# Mutational analysis of a nanobody designed against a SpoIIAA-like protein

Target, a SpoIIAA-like protein from Pontibacter: MVISDSSYALVTYLKEADVLSISWKLKPDTDQFRNLYWQVLQFVKTNPKICYYSTDISRIGPFDAEQEIWLSREYYPQVSDIIGVDIYAAVIFSEGHFKALVNNYIASQLLPVHDFIHFNYFTDKAEAMDWLLYMQKGQDLAMVAKS

Starting nanobody, numbered sequentially rather than by an antibody scheme: QVQLVETGGGLVQPGGSLRLSCTASGFTSREYFSNWVRQAPGKGLEWLSGILGNTGRTYYADSVKGRFTISRDNAKNTLYLQMNSLQPDDTAVYFCAKFGDDYDEELGLPLRRLYWGQGTQVTVSS

This is the structural model for those sequences.
């Protein structure tokens, strides 16, 4: 189900995988960035059971510091209020993200961690989807980490 | 508080090899990926290599491909850089840099950020 398809991003709900997917095509400006997340938030308001998310930034690289701060301080708390349980977010990136992170020295700035969001980072979209499906099946990752 | 400590630097002749180690302590949550970076005298930072925490996939800058190998020992919480065929242009301070979550005691909250070690000097000279 396509939620939004612009020159900058494709937002899809993959019903069989129960994953809300964002695939960035071009670097957004501030209005485009916030408008996309506003559209996602409206969809989440009517679908508050969606707990599995994928964001592909492999074509655009890391978000600007202002964009990451806005997500952390303004967007994620609203998602938490709507969903009320933990969510899982796969981020898909490329080798360019390693260089961009290091070349800026302090990538992503000071980003508050939201305990309800379980991030993981991938360079392969299929591996990201496998992880999200694994988390849906309720596997006990705590037992594996202790071994 | 996160501490990253690099060891294994030193003086080596051209064509020689060194193995750098980076041992992490104080990480209380999650590390997403790790990197080696260097800074040659009078120059900016140069990213060399990265490794994903979840899959172990590795990536290299063209300047070091085939000569340097990044690896990781999860049991020792240690990141390695094997450097072969060293040349004078490889002379630099080498840093490990880890992207992850941990508690920042000065700000009183957990942060997702890039954490840096203090660096280790590598000098390639005859």
């Amino acid at each position: 189900m396509v939620i939004s398809d612009s020159s900058y991003a494709l937002v899809t709900y993959l019903k069989e995988a129960d994953v809300l997917s964002i695939s960035w095509k071009l670097k957004p400006d501030t209005d485009q960035f916030r408008n996309l997340y506003w559209q996602v938030l409206q969809f989440v308001k009517t679908n508050p059971k969606i707990c599995y998310y994928s964001t592909d930034i492999s074509r655009i690289g890391p978000f600007d510091a202002e964009q990451e701060i806005w997500l952390s301080r303004e967007y994620y708390p609203q998602v938490s209020d709507i969903i009320g349980v933990d969510i899982y977010a796969a981020v898909i990136f490329s080798e360019g993200h390693f260089k961009a992170l290091v070349n800026n020295y302090i990538a992503s700035q000071l980003l508050p961690v939201h305990d309800f969001i379980h991030f993981n980072y991938f360079t392969d979209k299929a591996e990201a989807m496998d992880w999200l499906l694994y988390m849906q099946k309720g596997q006990d990752l705590a037992m594996v980490a202790k071994s | 508080q996160v501490q990253l400590v690099e060891t294994g630097g030193g003086l080596v002749q051209p064509g020689g090899s060194l193995r750098l180690s980076c041992t992490a302590s104080g990480f209380t949550s999650r590390e997403y990926f790790s990197n080696w970076v260097r800074q040659a005298p009078g120059k900016g930072l140069e990213w060399l290599s990265g490794i994903l925490g979840n899959t172990g996939r590795t990536y290299y800058a063209d300047s070091v491909k085939g000569r340097f190998t990044i690896s990781r020992d999860n049991a020792k919480n240690t990141l390695y850089l094997q450097m072969n065929s060293l040349q004078p242009d490889d002379t630099a301070v080498y840093f490990c840099a880890k992207f992850g979550d941990d508690y920042d005691e000065e700000l009183g909250l957990p942060l997702r950020r890039l954490y840096w070690g203090q660096g280790t000097q590598v000098t390639v000279s005859s």

All structures were modelled, and every binding effect is a prediction drawn from them rather than a measurement.

## 1. Positions 32, 55 and 110

In silico, leucine in place of Tyr32, serine in place of Thr55 and tyrosine in place of Pro110 sharply reduced affinity relative to the starting design. Binder Tyr32 had packed against target Phe119 and Tyr121, and Pro110 had shared a backbone hydrogen bond with target Val113, while Thr55 made little contact. The variant could not be placed reliably, leaving the cause unresolved.

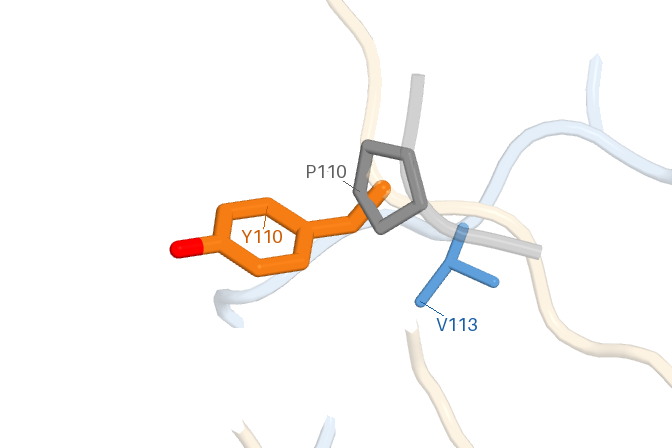
Tyrosine in place of Pro110 near target Val113, with the old side chain gray, the new one orange and the target blue. Dashes in these pictures mark polar contacts in a single prediction; the description keeps to bonds found in a majority of the models.

## 2. Positions 54 and 109

For phenylalanine in place of Asn54 and glutamate in place of Leu109, the result was a gain in predicted binding, and both were carried forward. In CDR2, position 54 exchanged hydrogen bonds to target Asn120 and the Tyr121 backbone for broader packing across Asn120, Phe122 and Trp131, a largely aromatic patch that plausibly suited a ring. In CDR3, position 109 lost its contact with target Pro112.

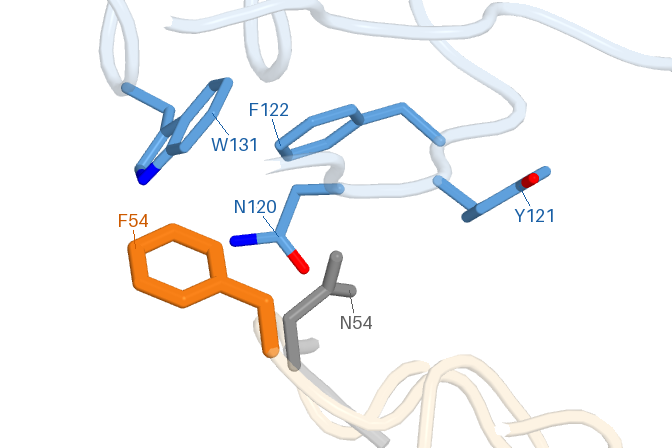
Phenylalanine in place of Asn54, with target Asn120, Tyr121, Phe122 and Trp131.

## 3. Position 59

Alanine in place of Tyr59 was predicted to roughly preserve affinity and was not adopted. This CDR2 tyrosine had contacted target Glu95, Phe98 and Thr123, hydrogen bonding to the last. Alanine kept only Phe98, suggesting that the ring and hydroxyl added little overall.

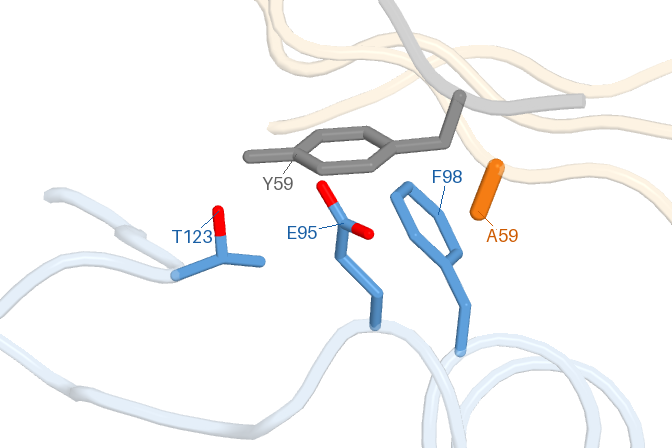
Alanine in place of Tyr59, with target Glu95, Phe98 and Thr123.

## 4. Positions 32, 33 and 112

With isoleucine in place of Tyr32, valine in place of Phe33 and methionine in place of Arg112, computed affinity fell far below that of the best design so far. The two CDR1 rings had covered target Phe93, Phe98, Leu101, Phe119 and Tyr121, while the arginine had touched target Phe119 and paired its backbone with that of target Leu111. No dependable complex emerged, possibly because the smaller side chains left this hydrophobic surface poorly covered.

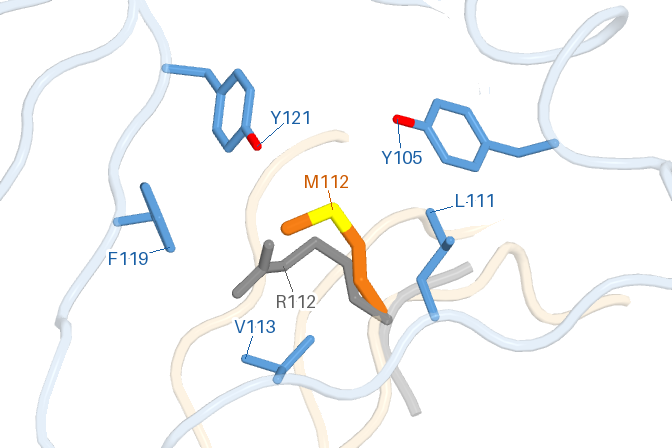
Methionine in place of Arg112, with target Tyr105, Leu111, Val113, Phe119 and Tyr121.

## 5. Position 57

Lysine in place of Arg57 gave approximate parity in predicted binding, and arginine stayed. Arginine had formed a salt bridge with target Glu127, and lysine bridged both Asp124 and Glu127. Either positive side chain appeared to suit this acidic patch.

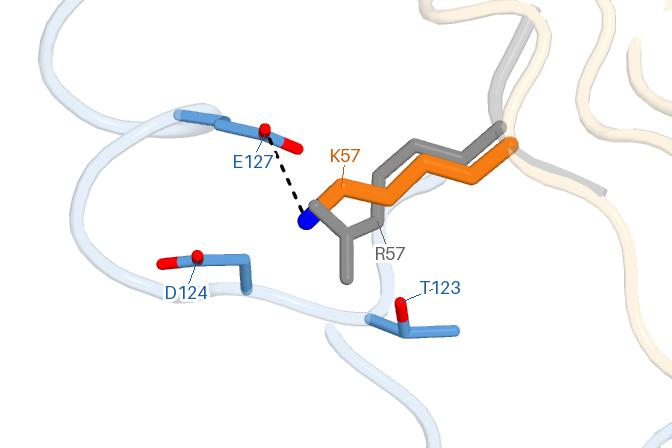
Lysine in place of Arg57, with target Thr123, Asp124 and Glu127.

## 6. Positions 32, 33 and 99

The variant with isoleucine in place of Tyr32, valine in place of Phe33 and isoleucine in place of Phe99 was modelled as strongly affinity-lowering. Position 32 lost target Phe119, position 33 kept only target Phe98, and position 99 traded target Tyr121 for Tyr105. The branched side chains probably lacked the reach of the rings, although no single mutation could be blamed.

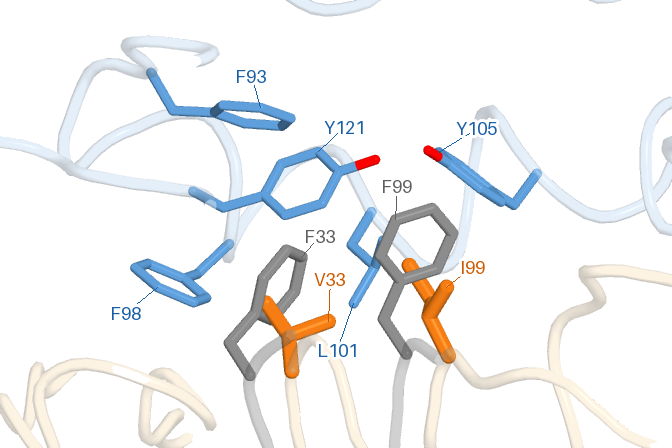
Valine in place of Phe33 and isoleucine in place of Phe99, with target Phe93, Phe98, Leu101, Tyr105 and Tyr121.

## 7. Position 99

In silico, affinity declined with leucine in place of Phe99. The CDR3 ring had rested against target Leu101 and Tyr121, whereas leucine merely grazed Tyr121. It apparently gave up packing without finding a new partner.

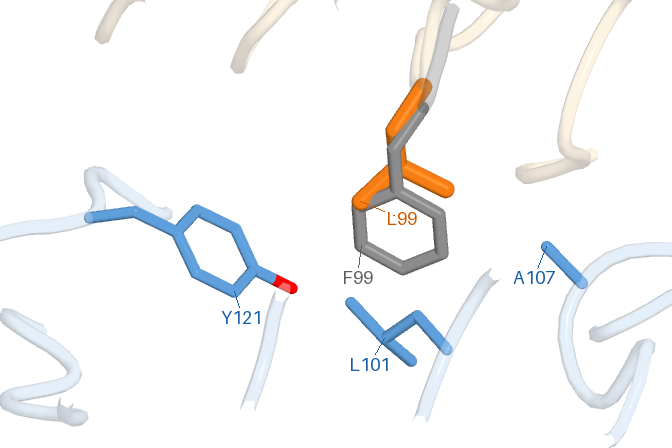
Leucine in place of Phe99, with target Leu101, Ala107 and Tyr121.

## 8. Positions 32 and 59

Leucine in place of Tyr32 with alanine in place of Tyr59 produced a loss in predicted binding. Leucine kept target Tyr121 but lost Phe119, and alanine lost target Thr123. Because the alanine alone had been about neutral, removal of the ring at position 32 was the likelier cause.

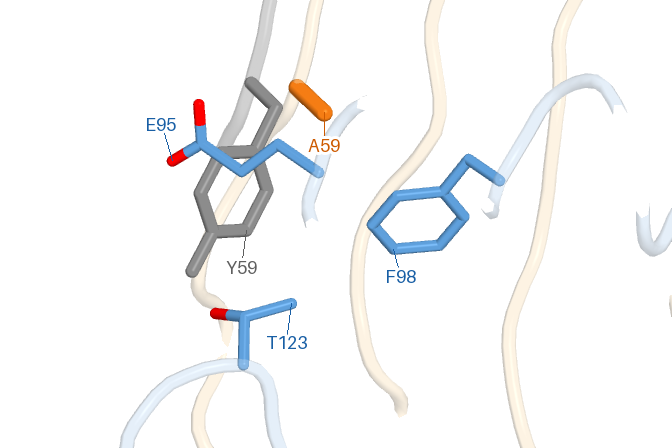
Alanine in place of Tyr59, shown with target Glu95, Phe98 and Thr123.

## 9. Positions 30, 57 and 111

Glycine in place of Arg30, leucine in place of Arg57 and glutamate in place of Leu111 were together predicted to lower affinity greatly. The original residues had supplied, respectively, a hydrogen bond to target His118, a salt bridge to target Glu127 and packing against target Leu110. Any of these may have mattered, since the variant's binding mode was too uncertain to interpret.

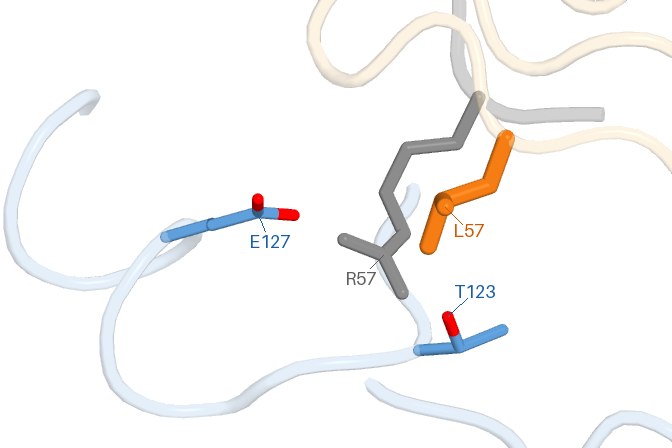
Leucine in place of Arg57, with target Thr123 and Glu127.

## 10. Positions 53, 59 and 99

With alanine in place of Gly53, alanine in place of Tyr59 and asparagine in place of Phe99, computed affinity improved over the best design so far, and all three were kept. Position 53 had no stable contact before or after, and position 59 retained target Glu95 and Phe98. Position 99 shifted from target Leu101 and Tyr121 to Tyr105, which binder Tyr32 and Phe33 now also reached. Repacking around this helical tyrosine may have outweighed the lost ring, but the mutations' contributions were not separated.

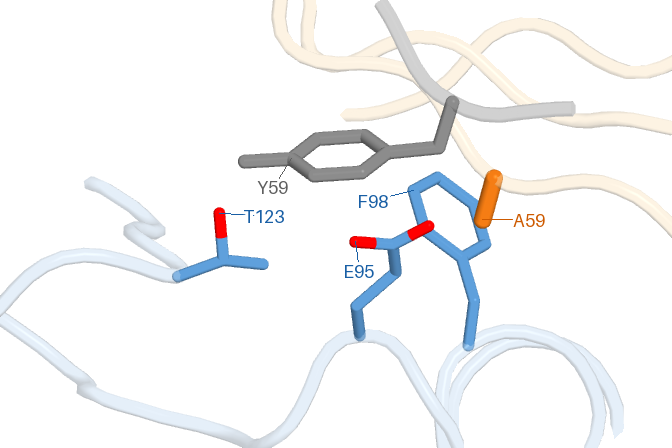
Alanine in place of Tyr59, alongside target Glu95, Phe98 and Thr123.

## 11. Positions 54, 109 and 113

For methionine in place of Phe54, methionine in place of Glu109 and serine in place of Arg113, the result was a loss in predicted binding. Both methionines kept their predecessors' partners, including target Pro112, which binder Glu109 had by then reached. Serine lost target Leu110, and binder Leu114 lost a backbone hydrogen bond to target Gln109. A loosened CDR3 or poorer packing by the flexible methionine at position 54 could explain the decline.

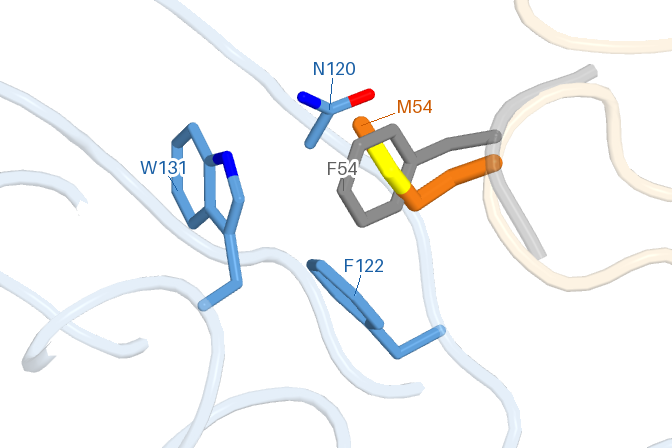
Methionine in place of Phe54, with target Asn120, Phe122 and Trp131.

## 12. Position 54

Asparagine in place of Phe54, a return to the starting residue, was modelled as strongly affinity-lowering. The hydrogen bonds to target Asn120 and Tyr121 reappeared, but contact with target Phe122 and Trp131 vanished. This variant isolated position 54 and suggested that aromatic packing was worth more there than the polar bonds.

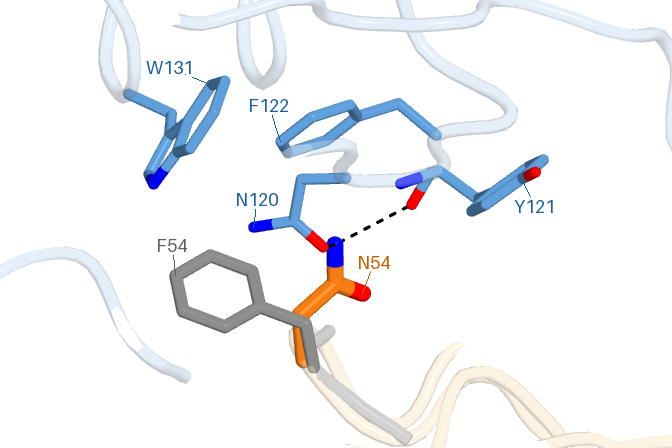
Asparagine in place of Phe54, with target Asn120, Tyr121, Phe122 and Trp131.

## 13. Position 50

In silico, affinity dropped steeply with tryptophan in place of Gly50. This CDR2 glycine had only brushed target Phe98. The bulky indole may have had no room, although no reliable complex was available to confirm a clash.

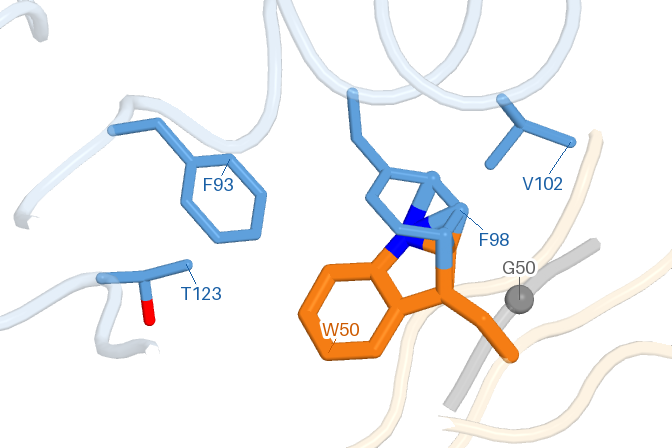
Tryptophan in place of Gly50, with target Phe93, Phe98, Val102 and Thr123.

## 14. Positions 33, 55 and 99

Asparagine in place of Phe33, alanine in place of Thr55 and threonine in place of Asn99 gave a large loss in predicted binding. Binder Phe33 had contacted target Phe98, Leu101, Tyr105 and Tyr121, while positions 55 and 99 had touched target Phe122 and Tyr105, respectively. An amide at position 33 probably suited its hydrophobic surroundings poorly, but the variant's placement was uncertain and the other mutations may have contributed.

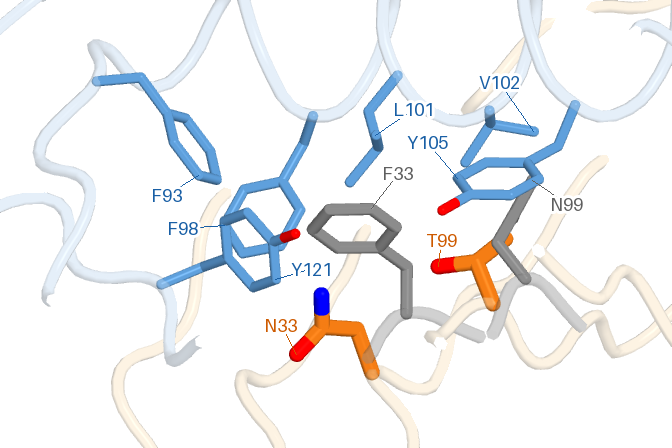
Asparagine in place of Phe33 and threonine in place of Asn99, with target Phe93, Phe98, Leu101, Val102, Tyr105 and Tyr121.

## 15. Positions 30 and 35

The variant with serine in place of Arg30 and aspartate in place of Asn35 was predicted to bind far more weakly. Arginine had hydrogen bonded to target His118 and the backbones of Asp115 and Ile117, whereas the short serine made no lasting contact. Aspartate placed a charge against hydrophobic target Val102. Either change could have been costly.

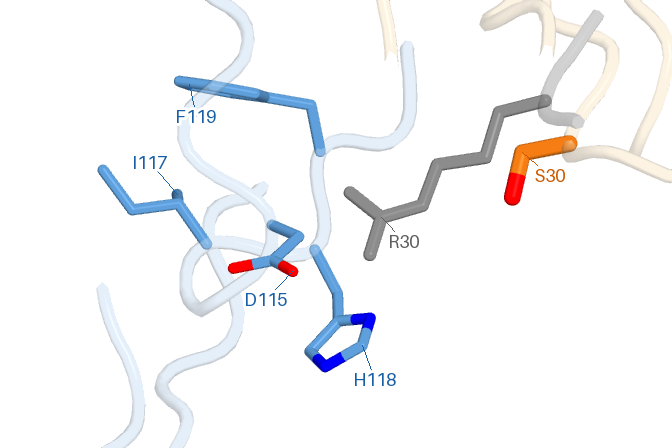
Serine in place of Arg30, with target Asp115, Ile117, His118 and Phe119.

## 16. Position 114

With tyrosine in place of Leu114, computed affinity improved over the best design so far, and the mutation was carried forward. This CDR3 position kept its contact with target Ile106 and its backbone hydrogen bond to target Gln109, and now also packed against Gln109. The added surface apparently outweighed a lost hydrogen bond between binder Arg112 and target Asn104.

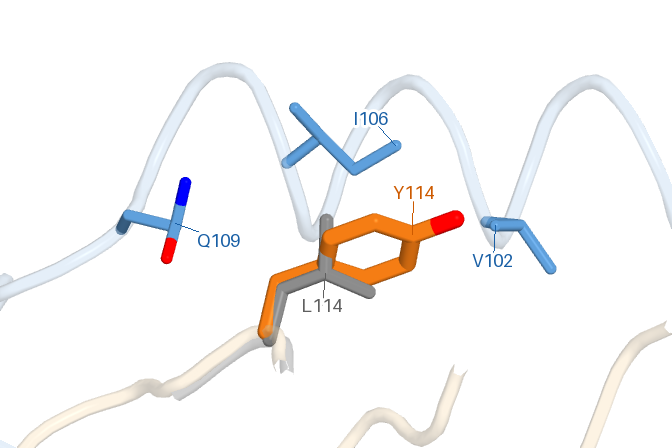
Tyrosine in place of Leu114, with target Val102, Ile106 and Gln109.

## 17. Position 29

Phenylalanine in place of Ser29 caused a large loss in predicted binding. The serine had no persistent target contact and the variant yielded no trustworthy complex, so contacts did not explain the result. The ring may have distorted CDR1.

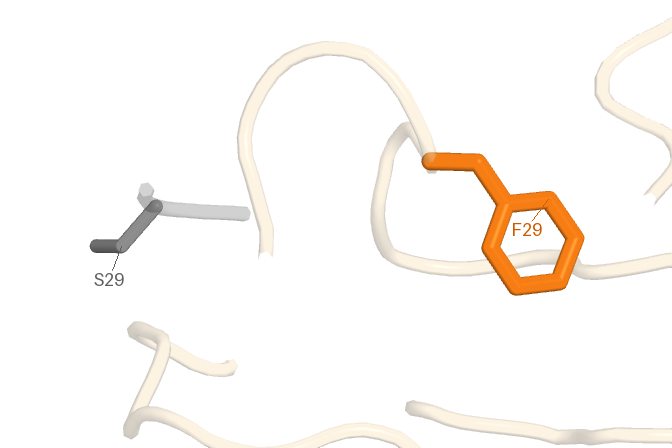
Phenylalanine in place of Ser29, with the variant overlaid on the earlier design's pose and no target residue close enough to draw.

## Final design and interface preferences

Variant 16 was the best overall, with predicted binding far stronger than at the start: QVQLVETGGGLVQPGGSLRLSCTASGFTSREYFSNWVRQAPGKGLEWLSGILAFTGRTAYADSVKGRFTISRDNAKNTLYLQMNSLQPDDTAVYFCAKNGDDYDEELGEPLRRYYWGQGTQVTVSS

It differed from the starting nanobody by Ala53, Phe54, Ala59, Asn99, Glu109 and Tyr114, and its interface was modelled with confidence.

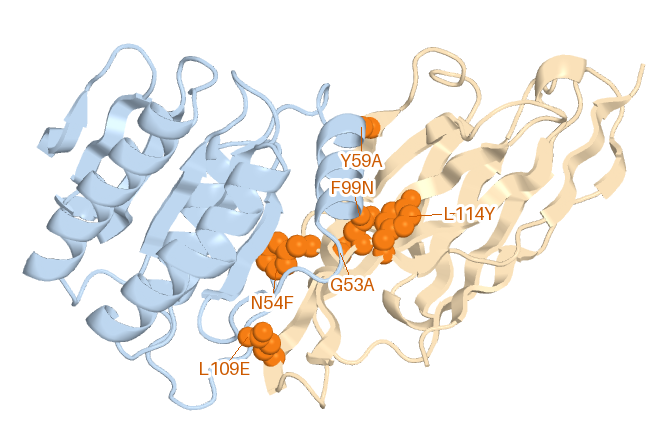
The final complex, with the target pale blue, the binder pale orange and side chains that differ from the start as orange spheres.

The predictions favored aromatic binder residues: Tyr32 and Phe33 over the hydrophobic surface around target Tyr121, Phe54 against target Phe122 and Trp131, and Tyr114 against target Ile106 and Gln109. The favored design also kept binder Arg30 reaching the target backbone, a positive charge at position 57 facing target Asp124 and Glu127, and backbone pairing between CDR3 and the target loop from Gln109 to Val113. Position 59 tolerated alanine, and position 99 accepted asparagine alongside other mutations, although leucine fared worse there than phenylalanine.

The predictions disfavored asparagine at position 54 and bulky rings at positions 29 and 50. On the less direct evidence of combined mutations, they also argued against shrinking residues 30, 32 or 33 and against acidic side chains at positions 35 and 111, which faced hydrophobic target residues.